Side-chain swaps in a minibinder against a fimbrial-type adhesion protein

The target is a fimbrial-type adhesion domain-containing protein from Enterobacteriaceae.

Target sequence: MTKERLMKRLSRVASALMLLAAAGATAGPGASNVDIAITGEVIATASCTFSSSEPIRVEFGDVYINEIVGTAYRQAIPYQVNCKGDPDGKTVQMQVSGTAAGGDTSRLQTDASGLTIKIQNGSATLPLNRWIDFDSSSPPSLYAVLEKASGARFQDGQAFNATATLKVAYN

Starting minibinder sequence: NIKEIRAYLKMDEEELKKMQEDYEKAREEFKKNGGDGEDEEEEEEDLEDRKFNIKKLKRFIEELREELRELENQ

Structure prediction before any mutation:
Amino acid sequence: MTKERLMKRLSRVASALMLLAAAGATAGPGASNVDIAITGEVIATASCTFSSSEPIRVEFGDVYINEIVGTAYRQAIPYQVNCKGDPDGKTVQMQVSGTAAGGDTSRLQTDASGLTIKIQNGSATLPLNRWIDFDSSSPPSLYAVLEKASGARFQDGQAFNATATLKVAYN
Amino acid sequence: NIKEIRAYLKMDEEELKKMQEDYEKAREEFKKNGGDGEDEEEEEEDLEDRKFNIKKLKRFIEELREELRELENQ
Repeated sequence: MTKERLMKRLSRVASALMLLAAAGATAGPGASNVDIAITGEVIATASCTFSSSEPIRVEFGDVYINEIVGTAYRQAIPYQVNCKGDPDGKTVQMQVSGTAAGGDTSRLQTDASGLTIKIQNGSATLPLNRWIDFDSSSPPSLYAVLEKASGARFQDGQAFNATATLKVAYN
Repeated sequence: NIKEIRAYLKMDEEELKKMQEDYEKAREEFKKNGGDGEDEEEEEEDLEDRKFNIKKLKRFIEELREELRELENQ
């Protein structure tokens, strides 16, 4: 491997770490802080519990607003739910409840106009305020993806926050 | 890892296709209105912002493809 290829790879790895790594990223001009608090709620069942009563924090750290594209800012939502109960054909359902930006249930509103959050079940968009079935022995992998509206402008160092409720129920 | 990068590529390639389709729809709507309506300047800025975001996503996808190629060649 030539020195030029090694330098390109190291430069690209540093760029990828800034886009992919949450902790340890250095702040630069135009960086903003994004913090998502998700409260778990169990509805209409005694058989499911969340592992903690504390809000789940999804912290994107320093975010470069001009680099919000695609999956560049995608974070796992580290919820843990334990459901004990009768497996006899009953389903467990979940819903991410929150304010839809402009009524679009594919976009969770943040406190900054033009910055929204897409919730995913695996790679598929999970609409807000809609129940989905899931297998309690294999809970969905949930993700938060930052999205920016065309033409949105933000101040350097501006902080962004959003809240949502993760609800779980038997039916 | 290789599986994660492939998943990101699939998601971003699908998003790119959607963004390009949305851009073409917006461009055709602008042409139908003659491009001289009251909001012409604002509509032109929106089209340029869409083009810029498409270019950014294309670049990000290229970076993912290169990373994948290097991992597959190890």

All structures here are computed, and every outcome is a prediction drawn from the modelled interface, not a measurement.

The first candidate makes the swap F60→H in the binder's second helix, and it is predicted to impair binding severely. In the starting design, the phenyl ring rests against T71 and A72 in a target loop. With histidine, the binder cannot be placed reliably, so there are no new contacts to inspect. A smaller, more polar ring may give too little hold on that patch, at least with the rest of the interface as it stands. The starting design remains the incumbent, the best so far, on which the next candidate is built and against which it is judged.

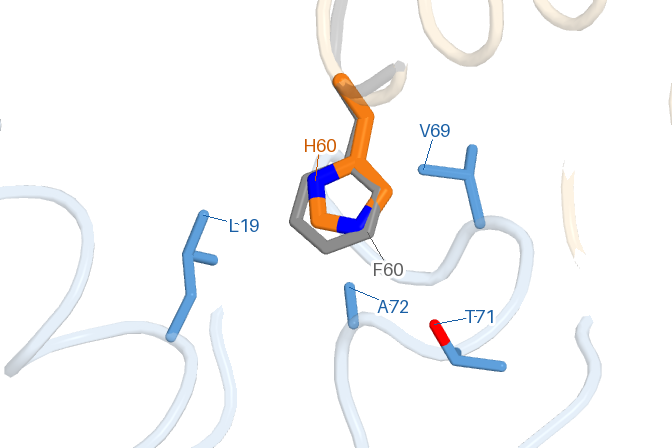
F60→H laid onto the earlier pose, with the old side chain in gray, the new one in orange and target residues L19, V69, T71 and A72 in blue. Throughout, dashed lines are the polar contacts of just the one model drawn; the text follows the consensus of the predictions, so the two can differ.

The swap K56→A, one turn back along the same helix, is expected to enhance affinity. The lysine forms a salt bridge with target E67, whereas the alanine sits against target V69. The binder also shifts, and its F52 comes to lie against target N66. An exposed salt bridge is often worth little because water competes for both charges, and a short nonpolar side chain may let the helix settle more comfortably on the loop. This candidate becomes the incumbent.

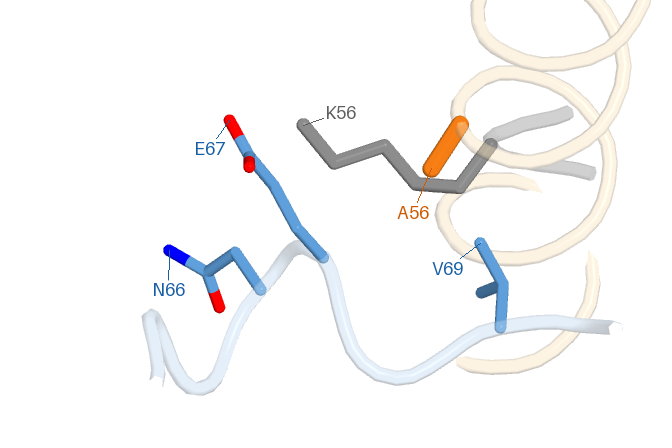
K56→A, shown with target N66, E67 and V69.

Next, D12→F in the first helix joins D49→W and F52→M in the second, for a large predicted loss. In the incumbent, binder D12 lies against target G70 and T71 and hydrogen-bonds to both the backbone and side chain of T71, while binder F52 meets target N66. The candidate has no dependable placement. Phenylalanine cannot make the aspartate's hydrogen bonds, and tryptophan adds considerable bulk at position 49, but the blame cannot be assigned to any one swap. All three are dropped.

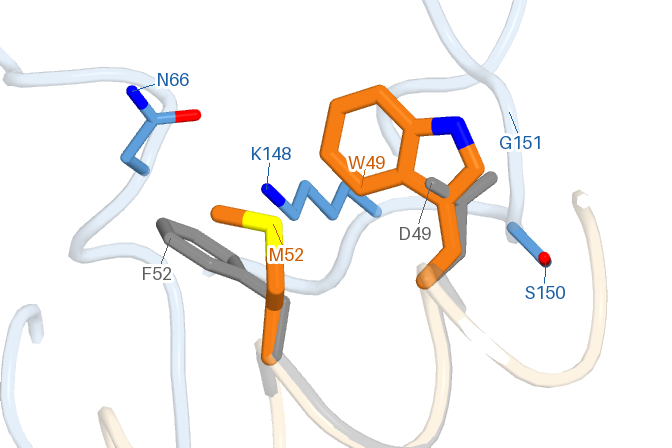
D49→W and F52→M laid onto the earlier pose, near target N66, K148, S150 and G151.

In the first helix, Y8→L is predicted to improve binding. Tyrosine and leucine both contact target T71 in the loop and target R74 on a strand, so the partners alone do not explain the gain. The binder does move, which suggests that the more compact leucine permits a better seating of the whole helix. L8 joins A56 in the incumbent.

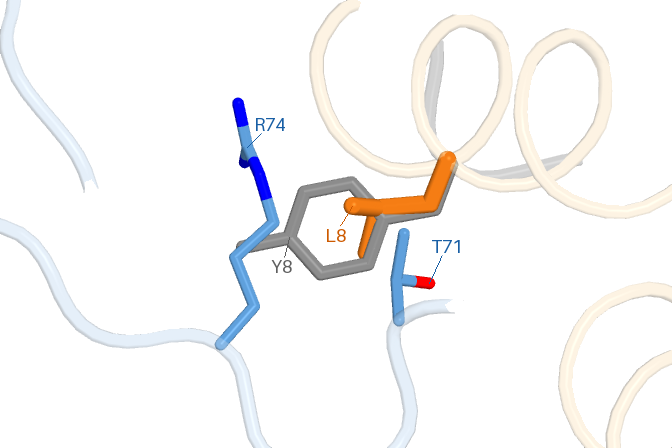
Y8→L beside target T71 and R74.

With F60→M, affinity is expected to fall sharply. Methionine reaches target T71 and A72 just as phenylalanine does, although the binder changes position. Both side chains are hydrophobic, but a flexible chain may be a poor substitute for a flat, rigid ring on this patch. The incumbent keeps F60.

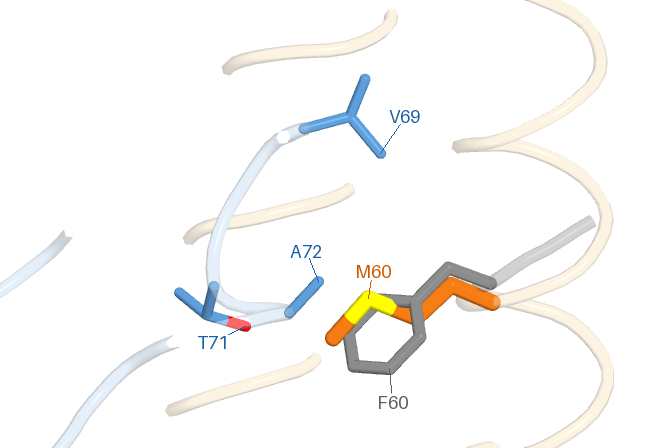
F60→M with target V69, T71 and A72.

The next candidate carries D49→V in the second helix and is predicted to impair binding greatly. Binder D49 only grazes target S150, G151 and R153, yet with valine the binder finds no trustworthy position. Such light contacts do not readily explain so large an effect. One possibility is that a negative charge near the target's arginine matters, and another is that the branched valine sits poorly in a helix. The aspartate stays.

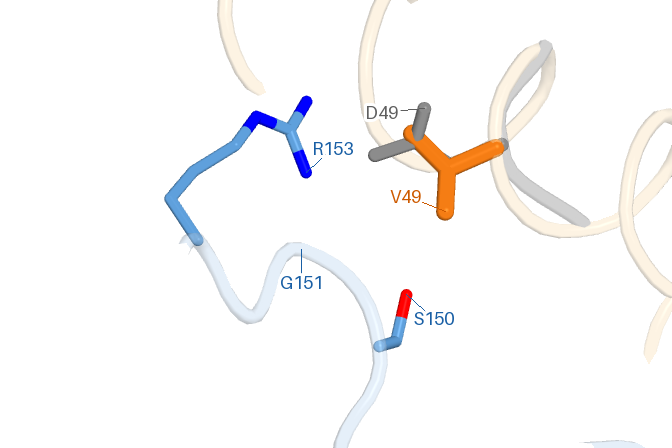
D49→V laid onto the earlier pose, alongside target S150, G151 and R153.

Making the swap F60→V brings a large predicted loss. Where the ring lies against target T71 and A72, the short valine only brushes target V69 and A72. Elsewhere, binder N53 gains contact with target V69, while binder D12 loses its contact with target G70. Valine probably lacks the reach to cover the patch, so being nonpolar is not enough. The candidate is set aside.

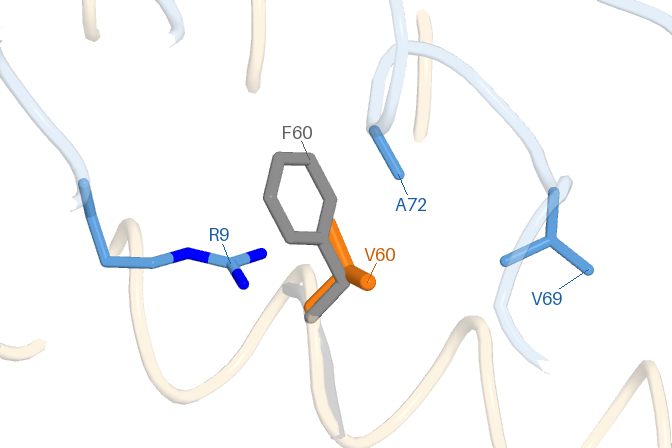
F60→V with the old binder laid onto the new pose, showing target R9, V69 and A72.

E15→N, in the first helix, leaves predicted binding essentially unchanged. The glutamate has no lasting contact with the target, and the asparagine merely skims target G70 and T71. Binder N53 again picks up target V69, without evident benefit. Position 15 seems to lie at the rim of the interface, and the incumbent retains E15.

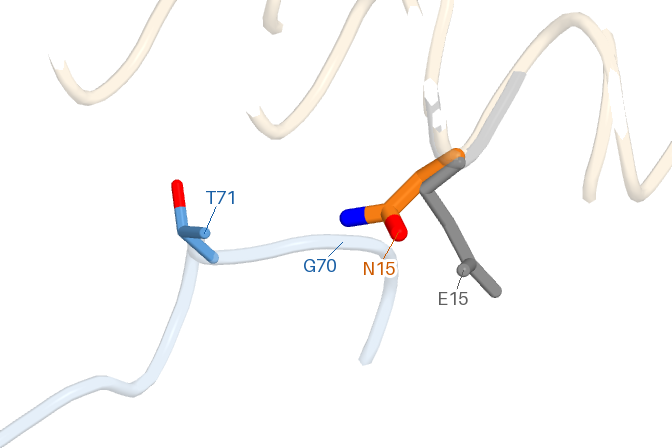
E15→N with the old binder laid onto the new pose, near target G70 and T71.

Three swaps along the second helix, F52→N, N53→D and E63→R, are together expected to enhance affinity. Position 52 gives up its contact with target N66. At position 53, an asparagine that hardly reaches target V69 and K148 becomes an aspartate that rests against the valine and forms a salt bridge with the lysine. Binder R63 just reaches target E67, where the glutamate had no stable partner.

Aspartate is nearly the same shape as asparagine, so it adds a complementary charge without needing more room. That makes it a plausible source of the gain, but the swaps are not tested separately, and removing a negative charge near target E67 could also help. All three pass into the new incumbent.

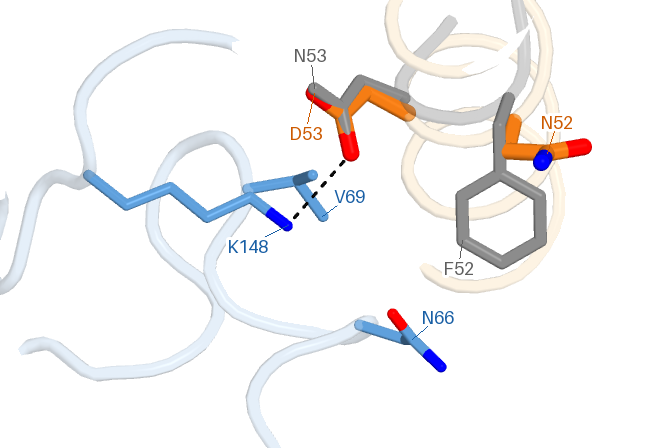
N53→D and F52→N with target N66, V69 and K148.

On this incumbent, F60→H is predicted to leave binding about where it is. Histidine keeps the ring's contacts with target T71 and A72 and adds a hydrogen bond to T71, while binder R63 forms a salt bridge with target E67. The same swap gives a severe predicted loss in the starting design, so its effect depends on the surrounding sequence. Perhaps an interface with better support elsewhere can accommodate a more polar ring. With no clear gain, F60 stays.

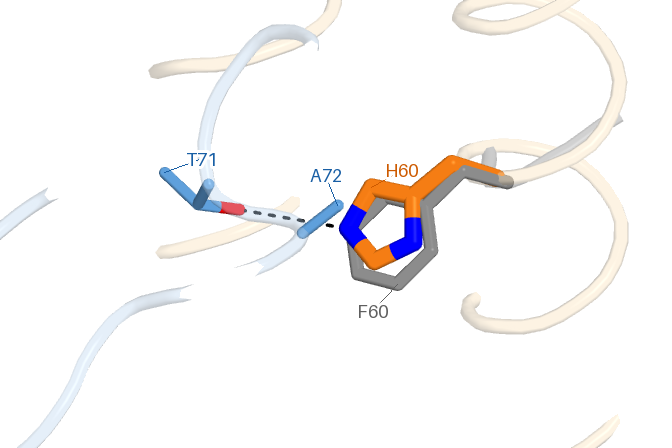
F60→H beside target T71 and A72.

Combining D46→T, L57→Y and F60→I in the second helix is expected to reduce affinity drastically. In the incumbent, binder D46 hydrogen-bonds to target S150, binder L57 leans on target V69, and binder F60 covers target T71 and A72. The candidate yields no credible bound arrangement. Losing the ring at position 60 fits the methionine and valine results, though the other two swaps also disturb working contacts and may share the cost. None is kept.

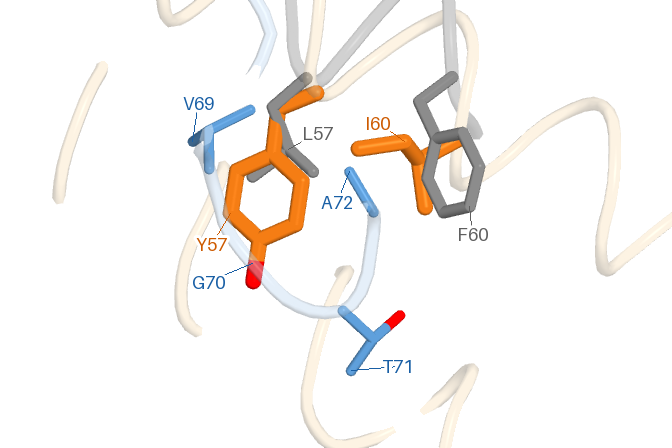
F60→I and L57→Y with target V69, G70, T71 and A72.

The single swap D12→Q produces a large predicted loss. The aspartate fits against target G70 and T71, hydrogen-bonding to the threonine's backbone and side chain, whereas with glutamine the binder's placement becomes uncertain. Glutamine can form hydrogen bonds too, but it is longer and uncharged. Bonds to a backbone demand precise geometry, which the short carboxylate probably supplies. D12 is retained.

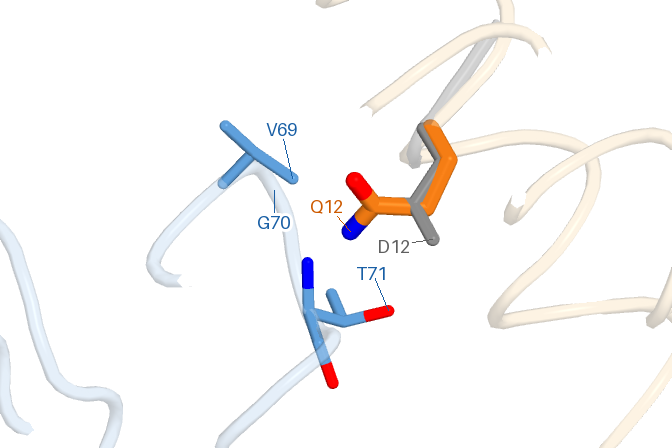
D12→Q laid onto the earlier pose, next to target V69, G70 and T71.

For A56→S, the prediction is no appreciable change in affinity. Serine preserves the alanine's contact with target V69 and adds a hydrogen bond to the backbone of target N66. The new bond may only repay the cost of taking the hydroxyl out of water. Either small side chain seems to fit, and the incumbent continues with alanine.

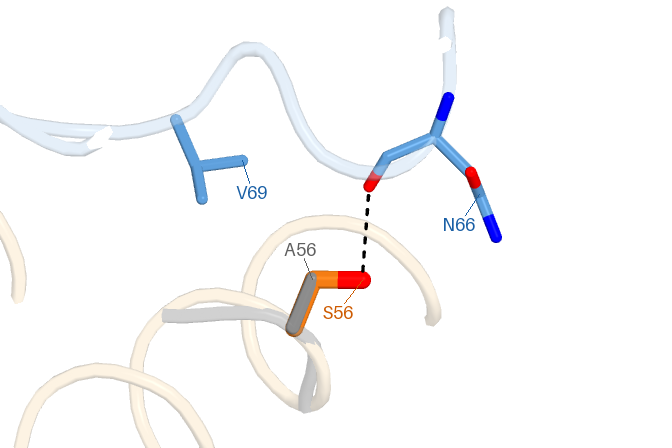
A56→S with target N66 and V69.

Another candidate joins K31→I in the first helix to E44→L and R63→K in the second, and predicted binding holds level. Positions 31 and 44 make no sustained contact with the target before or after. At position 63, lysine loses the arginine's faint contact with target E67, which suggests that this contact contributes little. The swaps are not carried forward.

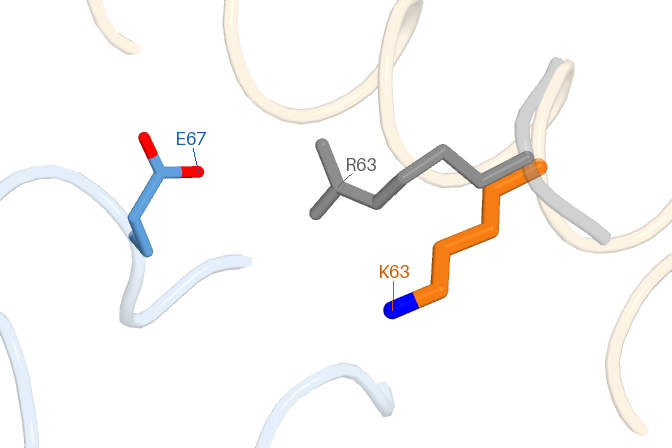
R63→K, shown with target E67.

Together, L8→M, D49→H and L57→F are predicted to impair binding. Binder M8 keeps target T71 but loses target R74. Binder D49, which in this incumbent forms a salt bridge with target R153, gives way to a histidine lying against target G151. Binder F57 reaches target G70 as well as V69, but binder D53 and A56 both lose their contact with that valine. The larger ring may hold its neighbours off the loop, although that cannot be separated from the lost salt bridge or the change at position 8. The incumbent stands.

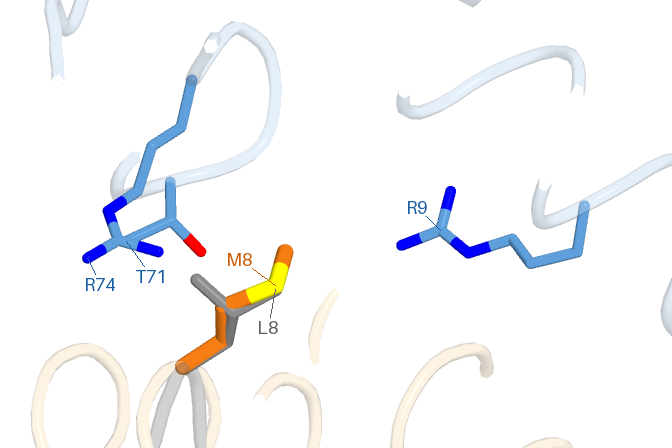
L8→M with the old binder laid onto the new pose, showing target R9, T71 and R74.

L8→Y restores the starting residue and is expected to reduce affinity. Tyrosine contacts target T71 and R74 as leucine does and adds a hydrogen bond to R74, and binder M11 gains a contact with the same arginine. These additions do not explain the loss. Still, the result agrees with the earlier swap in the opposite direction, and it shows that extra contacts need not mean better predicted binding. Leucine stays.

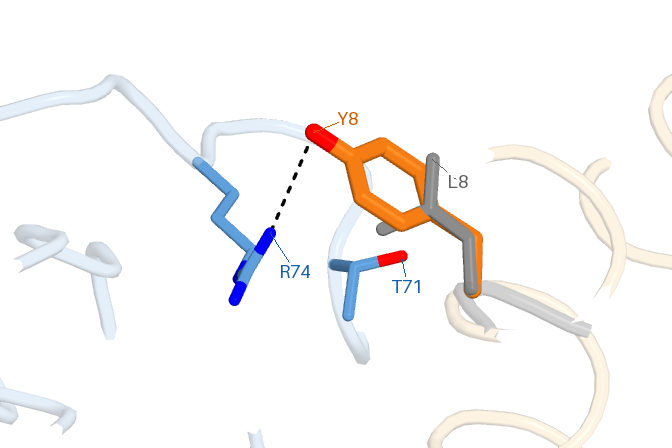
L8→Y beside target T71 and R74.

A steep predicted loss follows from L57→P. Proline still touches target V69, as leucine does, but the binder shifts. Its D46 loses the hydrogen bond to target S150, its D49 loses the salt bridge with target R153, and its D53 leaves target V69. New contacts, from binder D53 to target S150 and from binder F60 to target V69, do not compensate. Proline lacks the backbone hydrogen that a helix needs, so it probably distorts the second helix and displaces residues several turns away. The swap is discarded.

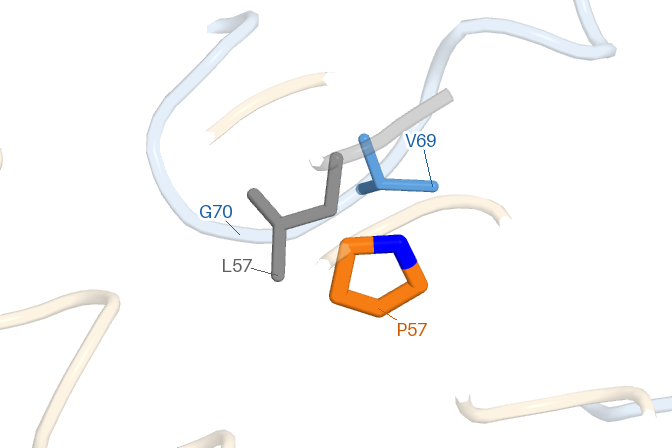
L57→P with target V69 and G70.

The swap K31→M in the first helix makes no real difference to predicted affinity. Neither lysine nor methionine engages the target there, so the added hydrophobic surface has no target residue to cover. The incumbent keeps K31.

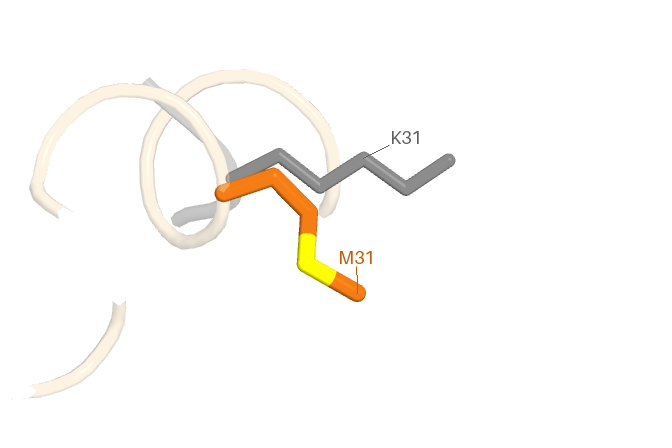
K31→M, with no target residue close enough to be drawn.

The best design overall is the incumbent carrying Y8→L, F52→N, N53→D, K56→A and E63→R. It is predicted to bind far better than the starting design, and its interface is modelled with confidence.

Final minibinder sequence: NIKEIRALLKMDEEELKKMQEDYEKAREEFKKNGGDGEDEEEEEEDLEDRKNDIKALKRFIERLREELRELENQ

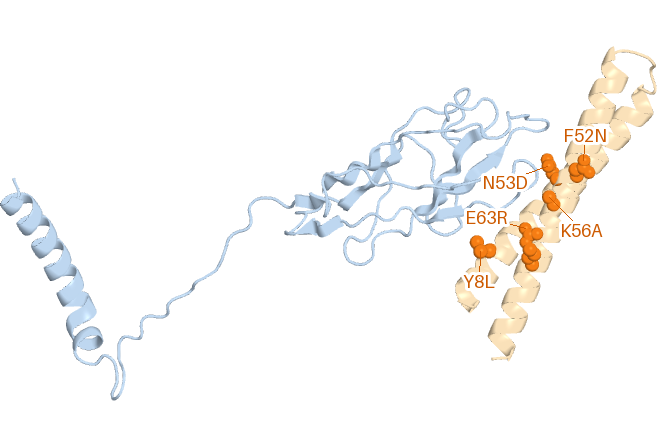
The whole final complex, with the target in pale blue, the binder in pale orange and the side chains that differ from the start as orange spheres.

The predictions favor a binder that holds the target loop from V69 to A72 with both helices. On the binder's first helix, they favor leucine over tyrosine at position 8, against target T71 and R74, and an aspartate at position 12 to hydrogen-bond with target T71. Binder M11 adds contact with target T71 and S123, though it is never varied. On the second helix, they favor a small residue at position 56, alanine or serine, and leucine at 57, both against target V69. Position 60 calls for a flat ring over target T71 and A72, with phenylalanine the dependable choice and histidine tolerated only in the improved design.

Beside this patch, the predictions favor a row of binder aspartates: D46 facing target S150, D49 facing target R153 and D53 facing target K148. Only D49 is tested by a swap of its own, so the case for the other two is less direct. The changes to avoid are a long lysine at position 56, proline at 57, a side chain without a ring at 60, and loss of the aspartate at 12 or 49. Swaps at binder positions 15, 31 and 44, at or beyond the edge of the interface, offer no predicted gain.